# Editing a minibinder against a YgjP-like metallopeptidase domain

A tryptophan, projecting from a helix beside the edge of a β-sheet, marked the binding site on the target, a bacterial YgjP-like metallopeptidase domain-containing protein. A 76-residue minibinder was edited against this site, and each trial was compared with the current lead, the best design up to that point. Every structure and every effect on binding was predicted by computer, and none was measured.

Target sequence: MSEQTYHVQYGATTIHYTLIYAHRKTLAISVAPDLSVSVSAPEHTPHHDIEARIRKRAPWILRQQRELERYLPQQPPRQYVSGETHRYLGRQYRLKVLEGSTEAVKLTRGWLHVCTERPKDTAHIKALLDAWYRKQAERVFCERLQAVLPRFAHLGVAAPKLVIKQLEARWGSCNNAGVITLNLRLMQVPKQYIDYVLAHELAHVVEHNHSKRFYALLDRIMPDWPERRRQLNEVALP

Starting binder: SKDYSESQKELVEQAAALLKEKGLYDLAKEVEEDYEESKGNSSLFYYRLIKRLSEHLSDSKFIEVFEKYGIFFEDV

Modelled complex:
């Protein structure tokens, strides 16, 4: 693979990108979760034309990169050893790994206990914790949906199907069928931010885009939504 | 050194499934092989995936899958 990287200056910022020539009629700029920028250009497009088009769209590129940066880990990767800090619903707990015949994860005051026959197998401990978080998410997300959904009753919004996934670039989404996907990482934040994500996605069932009507609905349903959004955007996740 | 492995695997599975729907079985296999070769190197993974699918980026099903996993596009 020819890994040809290029750059273009936009004000004080240098935008780095890779170039892909393809059978296309238009130039496409892509931004990926690792903040990388790729350009797919029609064959034989001169480099100066590519640079001009990138500069024209530089504000969009920089905005997408800023949005994606909020989901990048700002803490070192987890090692899954005793003493390590893990978050659950906005509180911090210390991991305590114990050797034992049961394979179990239990939350106690200040501690997240993992009992396993394989206390030095960090991949296995990660798998036990991931399964525990997913099980809590199934219960907690359902609980929070039941708390939030009645605020939409006058609009005829039916209970959506919930899907739990680890997402790279967003806390939640709503597809055209009304299925709401929630990021498993929401299990690390206080319930009130989970509530905000649910309200946001439920509002999309009624108002499909971020229109004046969408924000007016959020203002009525959850008047403090702007503060919840601000706080959620400041959460640093591993 | 960010760990995206679970999300990247799901993206590849969905992209390969769409390619198979279109009868593009060889391309689906190439996408899957590129994923296996690029594990642990996110910039290589995203570059190869975008390169393989560069002629399909106007298809709304692919755009929808890519955006679900954090890849955003702007036509100019």
């Amino acid at each position: 693979m020819s890994e040809q990287t290029y750059h273009v200056q936009y004000g004080a910022t240098t935008i780095h990108y890779t170039l892909i020539y393809a059978h296309r009629k238009t130039l496409a700029i892509s931004v990926a979760p690792d903040l990388s920028v790729s350009v797919s250009a029609p064959e034989h497009t001169p480099h100066h034309d590519i640079e001009a088009r990138i500069r024209k769209r530089a504000p969009w590129i920089l905005r997408q990169q800023r949005e994606l940066e909020r989901y990048l880990p700002q803490q070192p990767p987890r090692q899954y050893v005793s003493g390590e800090t893990h978050r659950y619903l906005g509180r911090q707990y210390r991991l305590k790994v114990l050797e034992g015949s049961t394979e179990a994860v239990k939350l106690t005051r200040g501690w997240l206990h993992v009992c396993t026959e394989r206390p030095k197998d960090t991949a296995h401990i990660k798998a036990l914790l991931d399964a525990w978080y997913r099980k809590q998410a199934e219960r907690v997300f359902c609980e929070r949906l039941q708390a939030v959904l009645p605020r939409f009753a006058h609009l005829g919004v039916a209970a959506p199907k919930l899907v739990i996934k680890q997402l790279e670039a967003r806390w939640g989404s709503c597809n055209n069928a009304g299925v709401i996907t929630l990021n498993l990482r929401l299990m690390q934040v206080p319930k009130q931010y989970i509530d905000y994500v649910l309200a946001h996605e439920l509002a999309h069932v009624v108002e499909h885009n971020h229109s004046k009507r969408f924000y007016a609905l959020l203002d009525r349903i959850m008047p403090d939504w702007p503060e919840r959004r601000r706080q959620l955007n400041e959460v640093a996740l591993p | 050194s960010k760990d995206y492995s679970e999300s990247q695997k799901e993206l590849v599975e969905q992209a390969a499934a769409l390619l198979k729907e279109k009868g593009l079985y060889d391309l689906a296999k190439e996408v899957e092989e590129d994923y296996e070769e690029s594990k642990g190197n996110s910039s290589l993974f995203y570059y190869r995936l975008i390169k393989r699918l560069s002629e399909h980026l106007s298809d709304s099903k692919f755009i929808e899958v890519f955006e679900k996993y954090g890849i955003f596009f702007e036509d100019v």

In the starting model, the binder's Phe72, Glu74 and Val76 extended the sheet through backbone hydrogen bonds to target Val31, Ile29 and Leu27. Phe72 and Glu74 also rested against the tryptophan, target Trp60. The binder's third helix laid Tyr46, Tyr47, Ile50 and Lys51 across the sheet and an adjoining loop, while its N-terminal loop reached target Pro33 and Tyr71.

## Trial 1: Glu6Arg, Ser7Ala and Glu10Asp

With Glu6Arg, Ser7Ala and Glu10Asp, predicted binding was weaker. The original residues, in the binder's N-terminal loop and first helix, had no steady contact with the target. The variant could not be placed reliably, so contacts did not explain the loss.

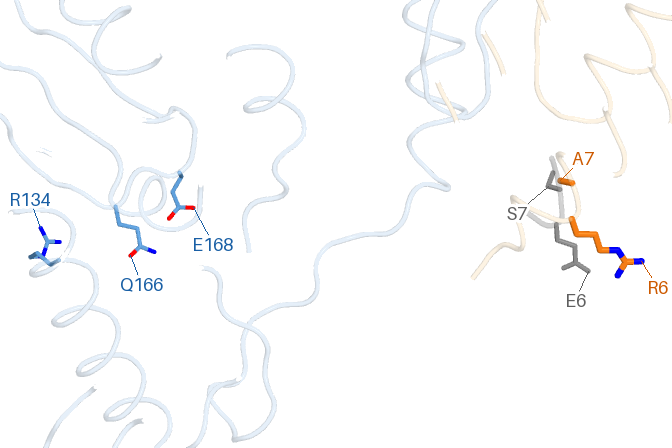
Glu6Arg and Ser7Ala are shown with target Arg134, Gln166 and Glu168, with old side chains in gray, new ones in orange and target residues in blue. Dashes in these pictures mark polar contacts in a single prediction; only those that persist from model to model count as bonds in the text.

## Trial 2: Glu6Asp, Glu10Lys and Lys51Glu

The variant carrying Glu6Asp, Glu10Lys and Lys51Glu was expected to be a much weaker binder. Of the replaced residues, only Lys51 had a steady partner, target Ile20. Glutamate offers less hydrocarbon than lysine for covering an isoleucine, which may have mattered, but the variant's position was uncertain and the edits were not separated.

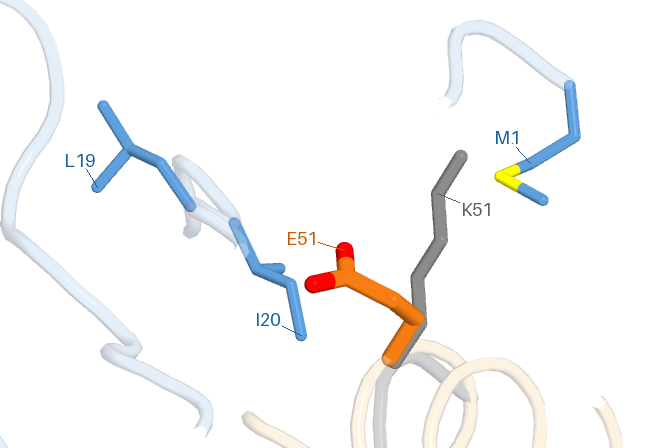
Lys51Glu is overlaid on the starting pose, with target Met1, Leu19 and Ile20.

## Trial 3: Glu6Gln, Glu64Asp and Glu74Asp

Glu6Gln, Glu64Asp and Glu74Asp together made predicted binding much weaker, and no dependable complex emerged. Only Glu74 had engaged the target, lying against Trp60 and forming a salt bridge with Arg57. Aspartate keeps the charge but is one methylene shorter, so it may have fitted this spot poorly, although the other edits could also have contributed.

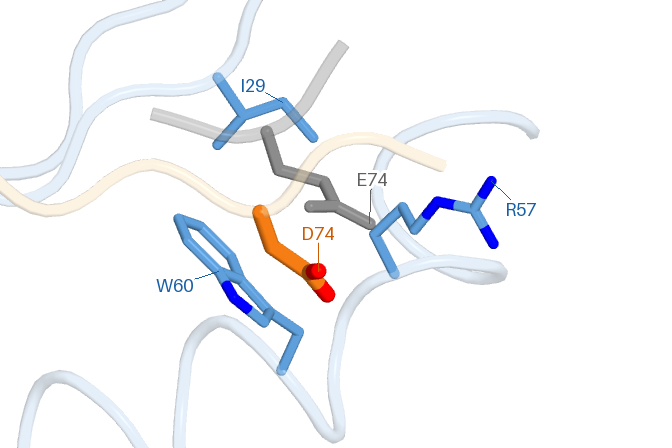
Glu74Asp is overlaid on the starting pose, with target Ile29, Arg57 and Trp60.

## Trial 4: Glu67Asp

After the single edit Glu67Asp, predicted binding was much weaker. This residue in the binder's fourth helix had no steady target partner, yet the variant lacked a well-defined pose. Aspartate favors helices less than glutamate does, so an effect on the binder's own fold was one possibility.

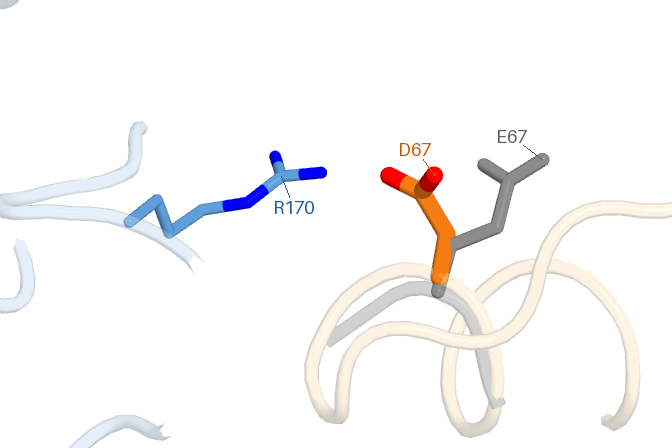
Glu67Asp appears on the starting pose, with target Arg170.

## Trial 5: Gly40Asp, Ser54Ala and Gly70Asn

Combining Gly40Asp, Ser54Ala and Gly70Asn gave much weaker predicted binding. All three lay in binder loops. Gly40 had no steady contact, the Ser54 backbone bonded to target Arg24, and Gly70 grazed target Val31, Ala32, Pro33 and Leu68. Glycine permits backbone angles that other residues resist, so a loop may have been strained, but there was no reliable model in which to check.

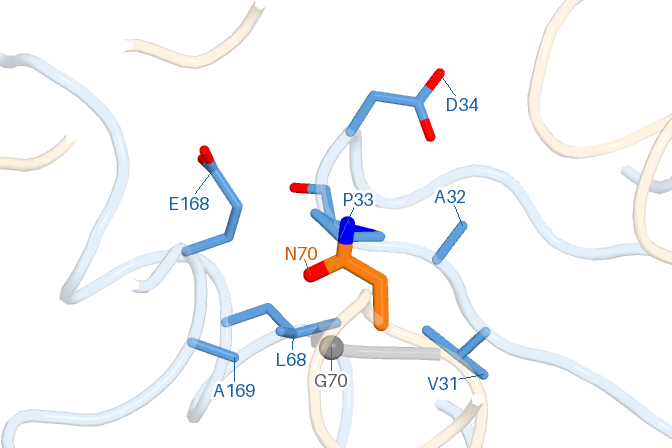
Gly70Asn appears on the starting pose, with target residues including Val31, Ala32, Pro33 and Leu68.

## Trial 6: Glu6Phe

The Glu6Phe variant was expected to be a stronger binder. Where glutamate had found no steady partner, phenylalanine packed against target Pro33 and Tyr71. Aromatic rings sit well against both proline and tyrosine, so the edit probably gave the N-terminal loop a nonpolar anchor.

Other contacts adjusted. Binder Tyr4 traded packing against target Pro33 for target Glu67, Ile50 reached target Ser30, Ser54 bonded to target Ser40, and Ile71 eased away from target Ala32. Glu6Phe was the first edit carried forward, and this variant became the current lead.

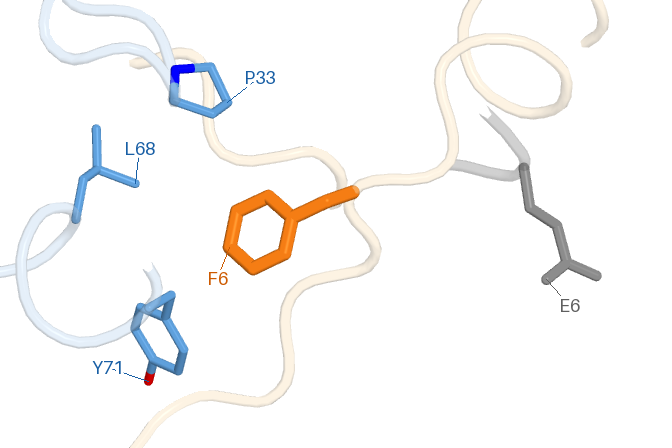
Glu6Phe is shown with target Pro33, Leu68 and Tyr71.

## Trial 7: Tyr4Met, Phe6Ile and Lys51Leu

Predicted binding was much weaker with Tyr4Met, Phe6Ile and Lys51Leu. In the current lead, the rings of Tyr4 and Phe6 both met target Tyr71, while Lys51 covered target Ile20. All three replacements were hydrophobic, yet the variant had no settled pose, suggesting that nonpolar character alone was insufficient at one or more of these positions.

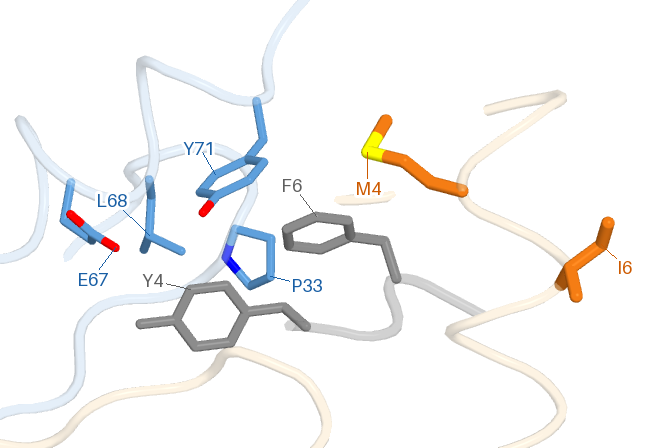
Tyr4Met and Phe6Ile are overlaid on the current lead's pose, with target Pro33, Glu67, Leu68 and Tyr71.

## Trial 8: Tyr47His, Phe73Asn and Val76Met

Tyr47His, Phe73Asn and Val76Met produced a design expected to be a much weaker binder. Tyr47 had covered target Glu3, Thr18 and Ile20, Phe73 had lain on target Ser30, and Val76 had nestled among target Leu27, Ile29 and Arg57. Two smaller, more polar side chains may have lost packing, or the longer methionine may have crowded its site. The variant's placement was too uncertain to tell.

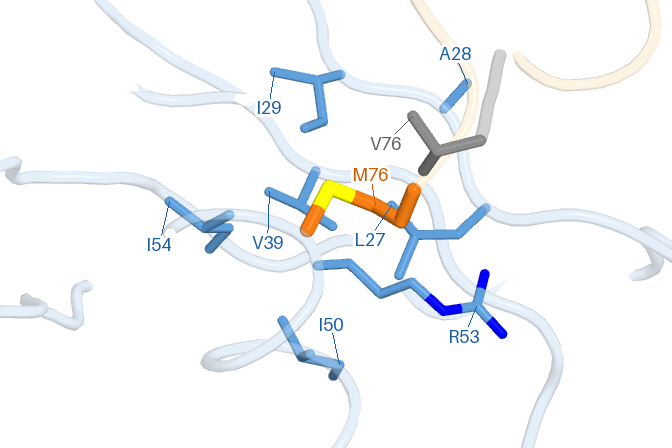
Val76Met is overlaid on the current lead's pose, with target residues including Leu27, Ile29 and Arg53.

## Trial 9: Ser1Met, Tyr46Phe and Tyr47Pro

With Ser1Met, Tyr46Phe and Tyr47Pro, predicted binding was much weaker. The binder shifted, and Met1 found no steady partner. Phe46 kept target Ala32 and Pro33 but lost Asp34, while Pro47 kept target Thr18 and Ile20 but lost Glu3. Binder Ile50 also left target Ser30 and Ser38. Proline cannot donate a backbone hydrogen bond and may have distorted the third helix, although it was not tested alone.

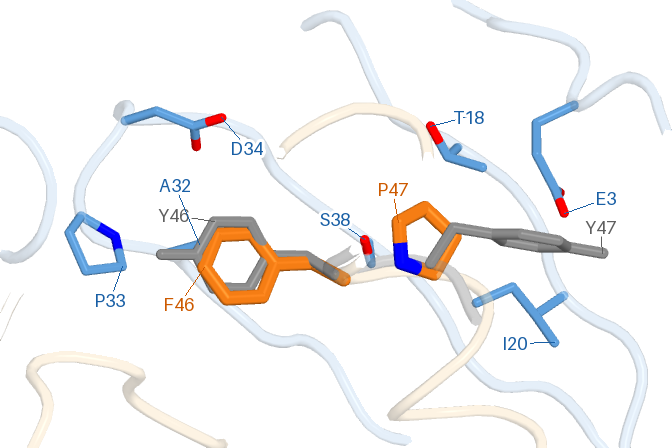
Tyr46Phe and Tyr47Pro are shown with target residues including Thr18, Ile20, Pro33 and Asp34.

## Trial 10: Tyr69Leu, Glu74Ala and Asp75Arg

The design with Tyr69Leu, Glu74Ala and Asp75Arg was expected to be a weaker binder. Leu69, like the tyrosine, only brushed target Pro33. Ala74 preserved the strand pairing and packing but gave up the salt bridge to target Arg57. Asp75 had paired with target Arg24 and bonded to Thr26, whereas Arg75 set a positive charge beside Arg24. Poorer charge matching plausibly outweighed the gains, which included a backbone hydrogen bond from Arg75 to target Arg57.

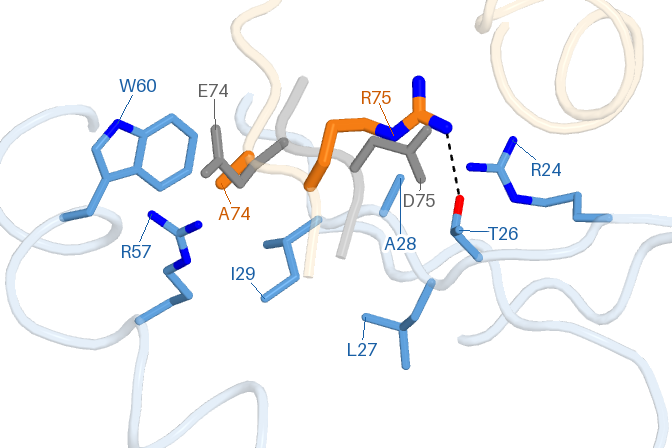
Glu74Ala and Asp75Arg are shown with target residues including Arg24, Thr26, Arg57 and Trp60.

## Trial 11: Phe6Lys, Phe73Ile and Asp75Asn

Phe6Lys, Phe73Ile and Asp75Asn left predicted binding much weaker. The edits removed the ring lying on target Pro33 and Tyr71, the ring over target Ser30, and the charge facing target Arg24. Lysine seemed a poor match for the first patch, but no trustworthy pose emerged and no single edit could be blamed.

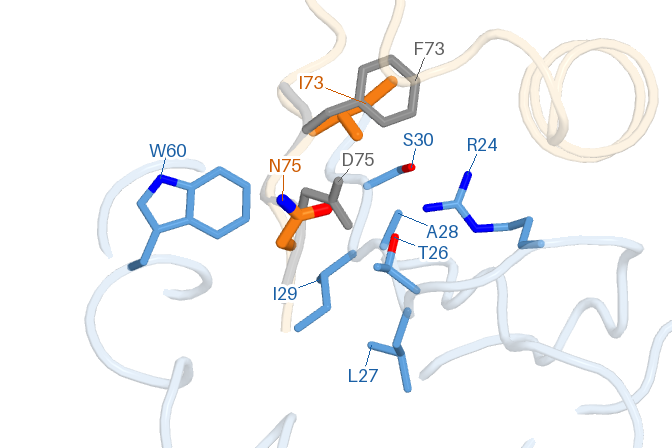
Asp75Asn and Phe73Ile appear on the current lead's pose, with target residues including Arg24, Thr26, Ser30 and Trp60.

## Trial 12: Ser43Met, Tyr69Gln and Ile71Phe

Much weaker binding was predicted for Ser43Met, Tyr69Gln and Ile71Phe. The original residues had only skimmed the target between Val31 and Asp34. Light contact need not mean spare room, and the bulkier methionine or phenylalanine may not have fitted. The variant could not be positioned well enough to confirm this.

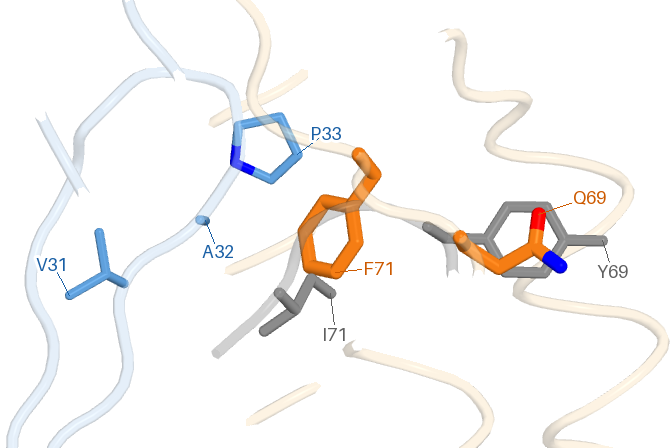
Ile71Phe and Tyr69Gln appear on the current lead's pose, with target Val31, Ala32 and Pro33.

## Trial 13: Ser54Ala

Ser54Ala alone left predicted binding about the same. Alanine lost the hydrogen bond to target Ser40 but retained the backbone bond to target Arg24, while binder Ile50 exchanged target Ser30 for Ile20. The serine hydroxyl therefore seemed to contribute little overall. The current lead was retained.

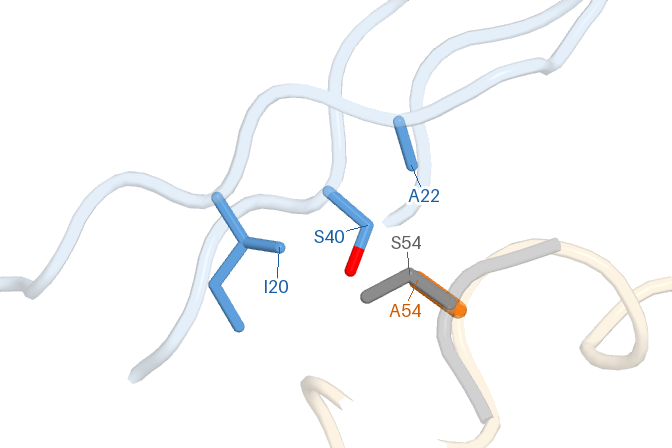
Ser54Ala is shown with target Ile20, Ala22 and Ser40.

## Trial 14: Phe73Val

The Phe73Val variant was expected to be a much weaker binder. Phe73 had rested on target Ser30, between two binder residues that paired with the target's strand. Valine generally suits strands but covers less surface, and in this sequence it left the complex poorly defined. The one contact at stake did not readily explain so large an effect.

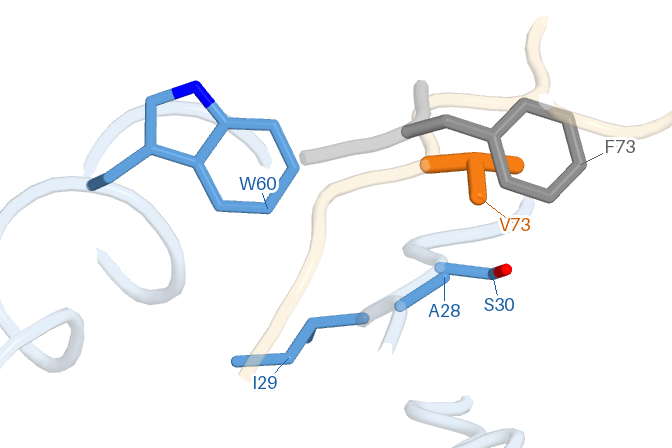
Phe73Val is overlaid on the current lead's pose, with target Ala28, Ile29, Ser30 and Trp60.

## Trial 15: Asp75Asn

With Asp75Asn, predicted binding was essentially unchanged. A hydrogen bond to target Arg24 replaced the salt bridge, and the bond to target Thr26 disappeared. A neutral amide apparently served as well as a carboxylate here, perhaps because it costs less to remove from water. The current lead again stayed in place.

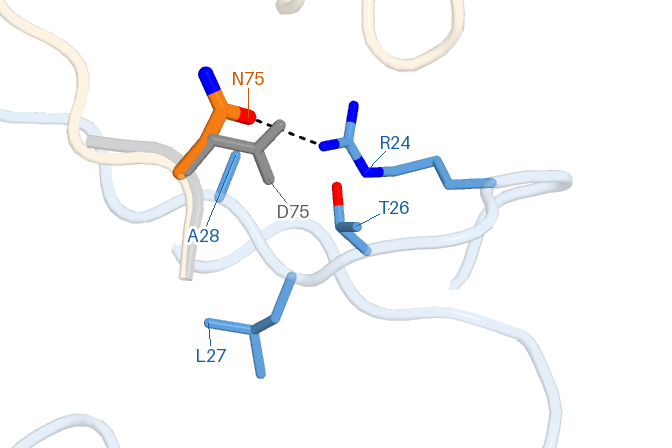
Asp75Asn is shown with target Arg24, Thr26, Leu27 and Ala28.

## Trial 16: Gly70Trp

Gly70Trp made predicted binding weaker. Glycine had scarcely met the target, whereas tryptophan packed against its Pro33, Leu68 and Tyr71. Meanwhile, binder Tyr4 lost target Glu67, and Val76 lost target Ile29. The added packing may have come at the price of a strained loop or of crowding near binder Phe6.

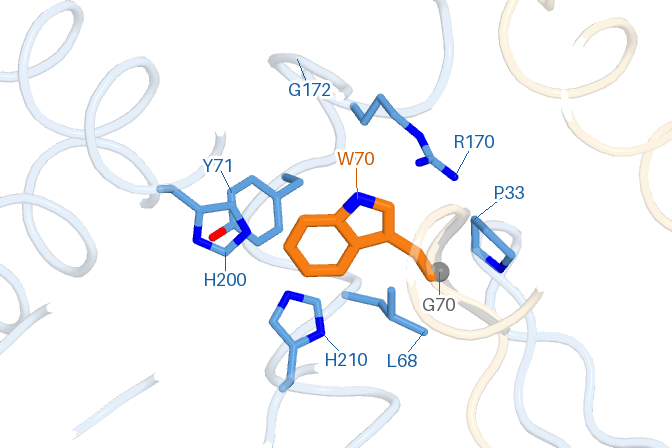
Gly70Trp is shown with target residues including Pro33, Leu68 and Tyr71.

## Trial 17: Phe6Asp

After Phe6Asp, the design was expected to be a much weaker binder. Aspartate made no steady contact where the ring had met target Pro33 and Tyr71. The binder shifted, with Tyr4 leaving target Glu67 and Tyr71, and Ile50 leaving target Ser30. This single edit supported the inference that Phe6 anchored its loop in a way that a small, charged side chain could not.

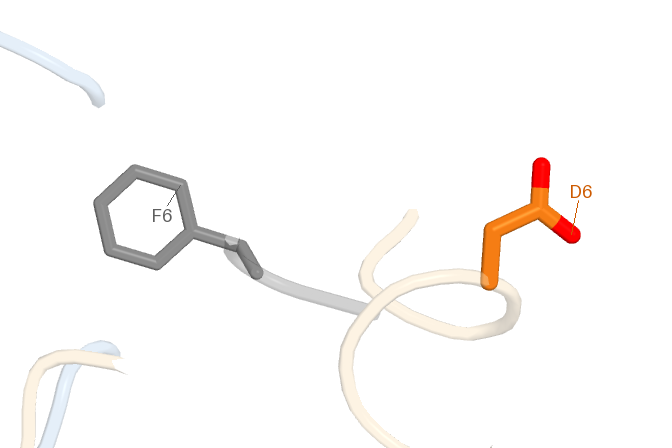
Phe6Asp is shown with no target residue close enough to be drawn.

## Trial 18: Ser54Ala, Phe73Val and Asp75Asn

With Ser54Ala, Phe73Val and Asp75Asn together, predicted binding was much stronger. Ala54 lost the bond to target Ser40 but kept its backbone bond to target Arg24, and Asn75 held that arginine by a hydrogen bond in place of a salt bridge. Val73 only brushed target Ala28, Ile29, Ser30 and Trp60. Binder Leu57 newly packed against target Ala28, while Val76 lost target Ile29.

Separately, two of these edits had been neutral and Phe73Val strongly unfavorable, so their effects were not additive. Smaller side chains at positions 54 and 73 may together have let the Leu57 loop settle closer, but the contacts did not fully explain the gain. All three edits were carried forward.

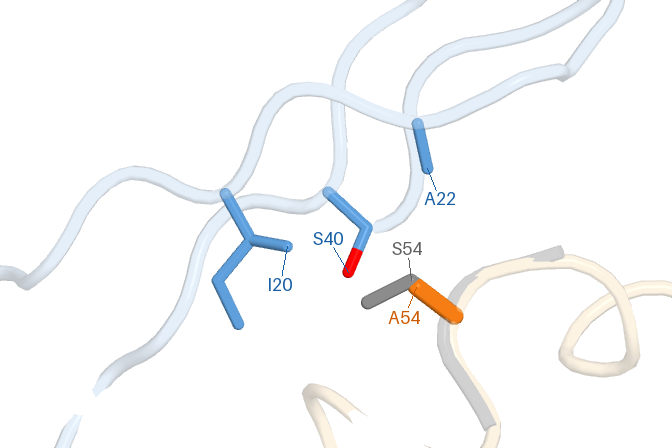
Ser54Ala is shown with target Ile20, Ala22 and Ser40.

## The design with Glu6Phe, Ser54Ala, Phe73Val and Asp75Asn

The variant from trial 18 was the best overall. It had a confidently modelled interface and was expected to be a much stronger binder than the starting design.

Final binder: SKDYSFSQKELVEQAAALLKEKGLYDLAKEVEEDYEESKGNSSLFYYRLIKRLAEHLSDSKFIEVFEKYGIFVENV

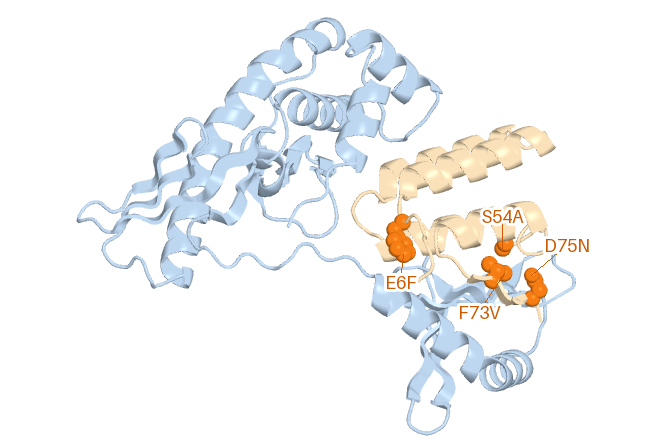
The whole final complex is shown with the target in pale blue, the binder in pale orange and the side chains that differ from the start as orange spheres.

## What the target wanted from a binder

The predictions favored a binder strand paired with target Leu27, Ile29 and Val31. Along it, aromatic Phe72 lay against target Trp60, acidic Glu74 reached target Arg57, and compact, nonpolar Val76 met target Leu27. On the third helix, Tyr46 covered target Ala32 to Asp34, Tyr47 and the long chain of Lys51 covered target Ile20, and Ile50 met target Ser30 and Ser38. None of these positions was edited alone, so their preferences rested on modelled contacts and, for some, on grouped edits.

The clearest preference was for phenylalanine at binder position 6, against target Pro33 and Tyr71. Position 75 accepted aspartate or asparagine opposite target Arg24, and position 54, which held that arginine through its backbone, accepted serine or alanine. Valine at 73 was favored only alongside Ala54 and Asn75.

The predictions disfavored an acidic residue at binder position 6, aspartate at 67, tryptophan at 70 and Phe73Val on its own. With less certainty, they also argued against proline in the third helix, a shortened side chain at 74 and a positive charge facing target Arg24.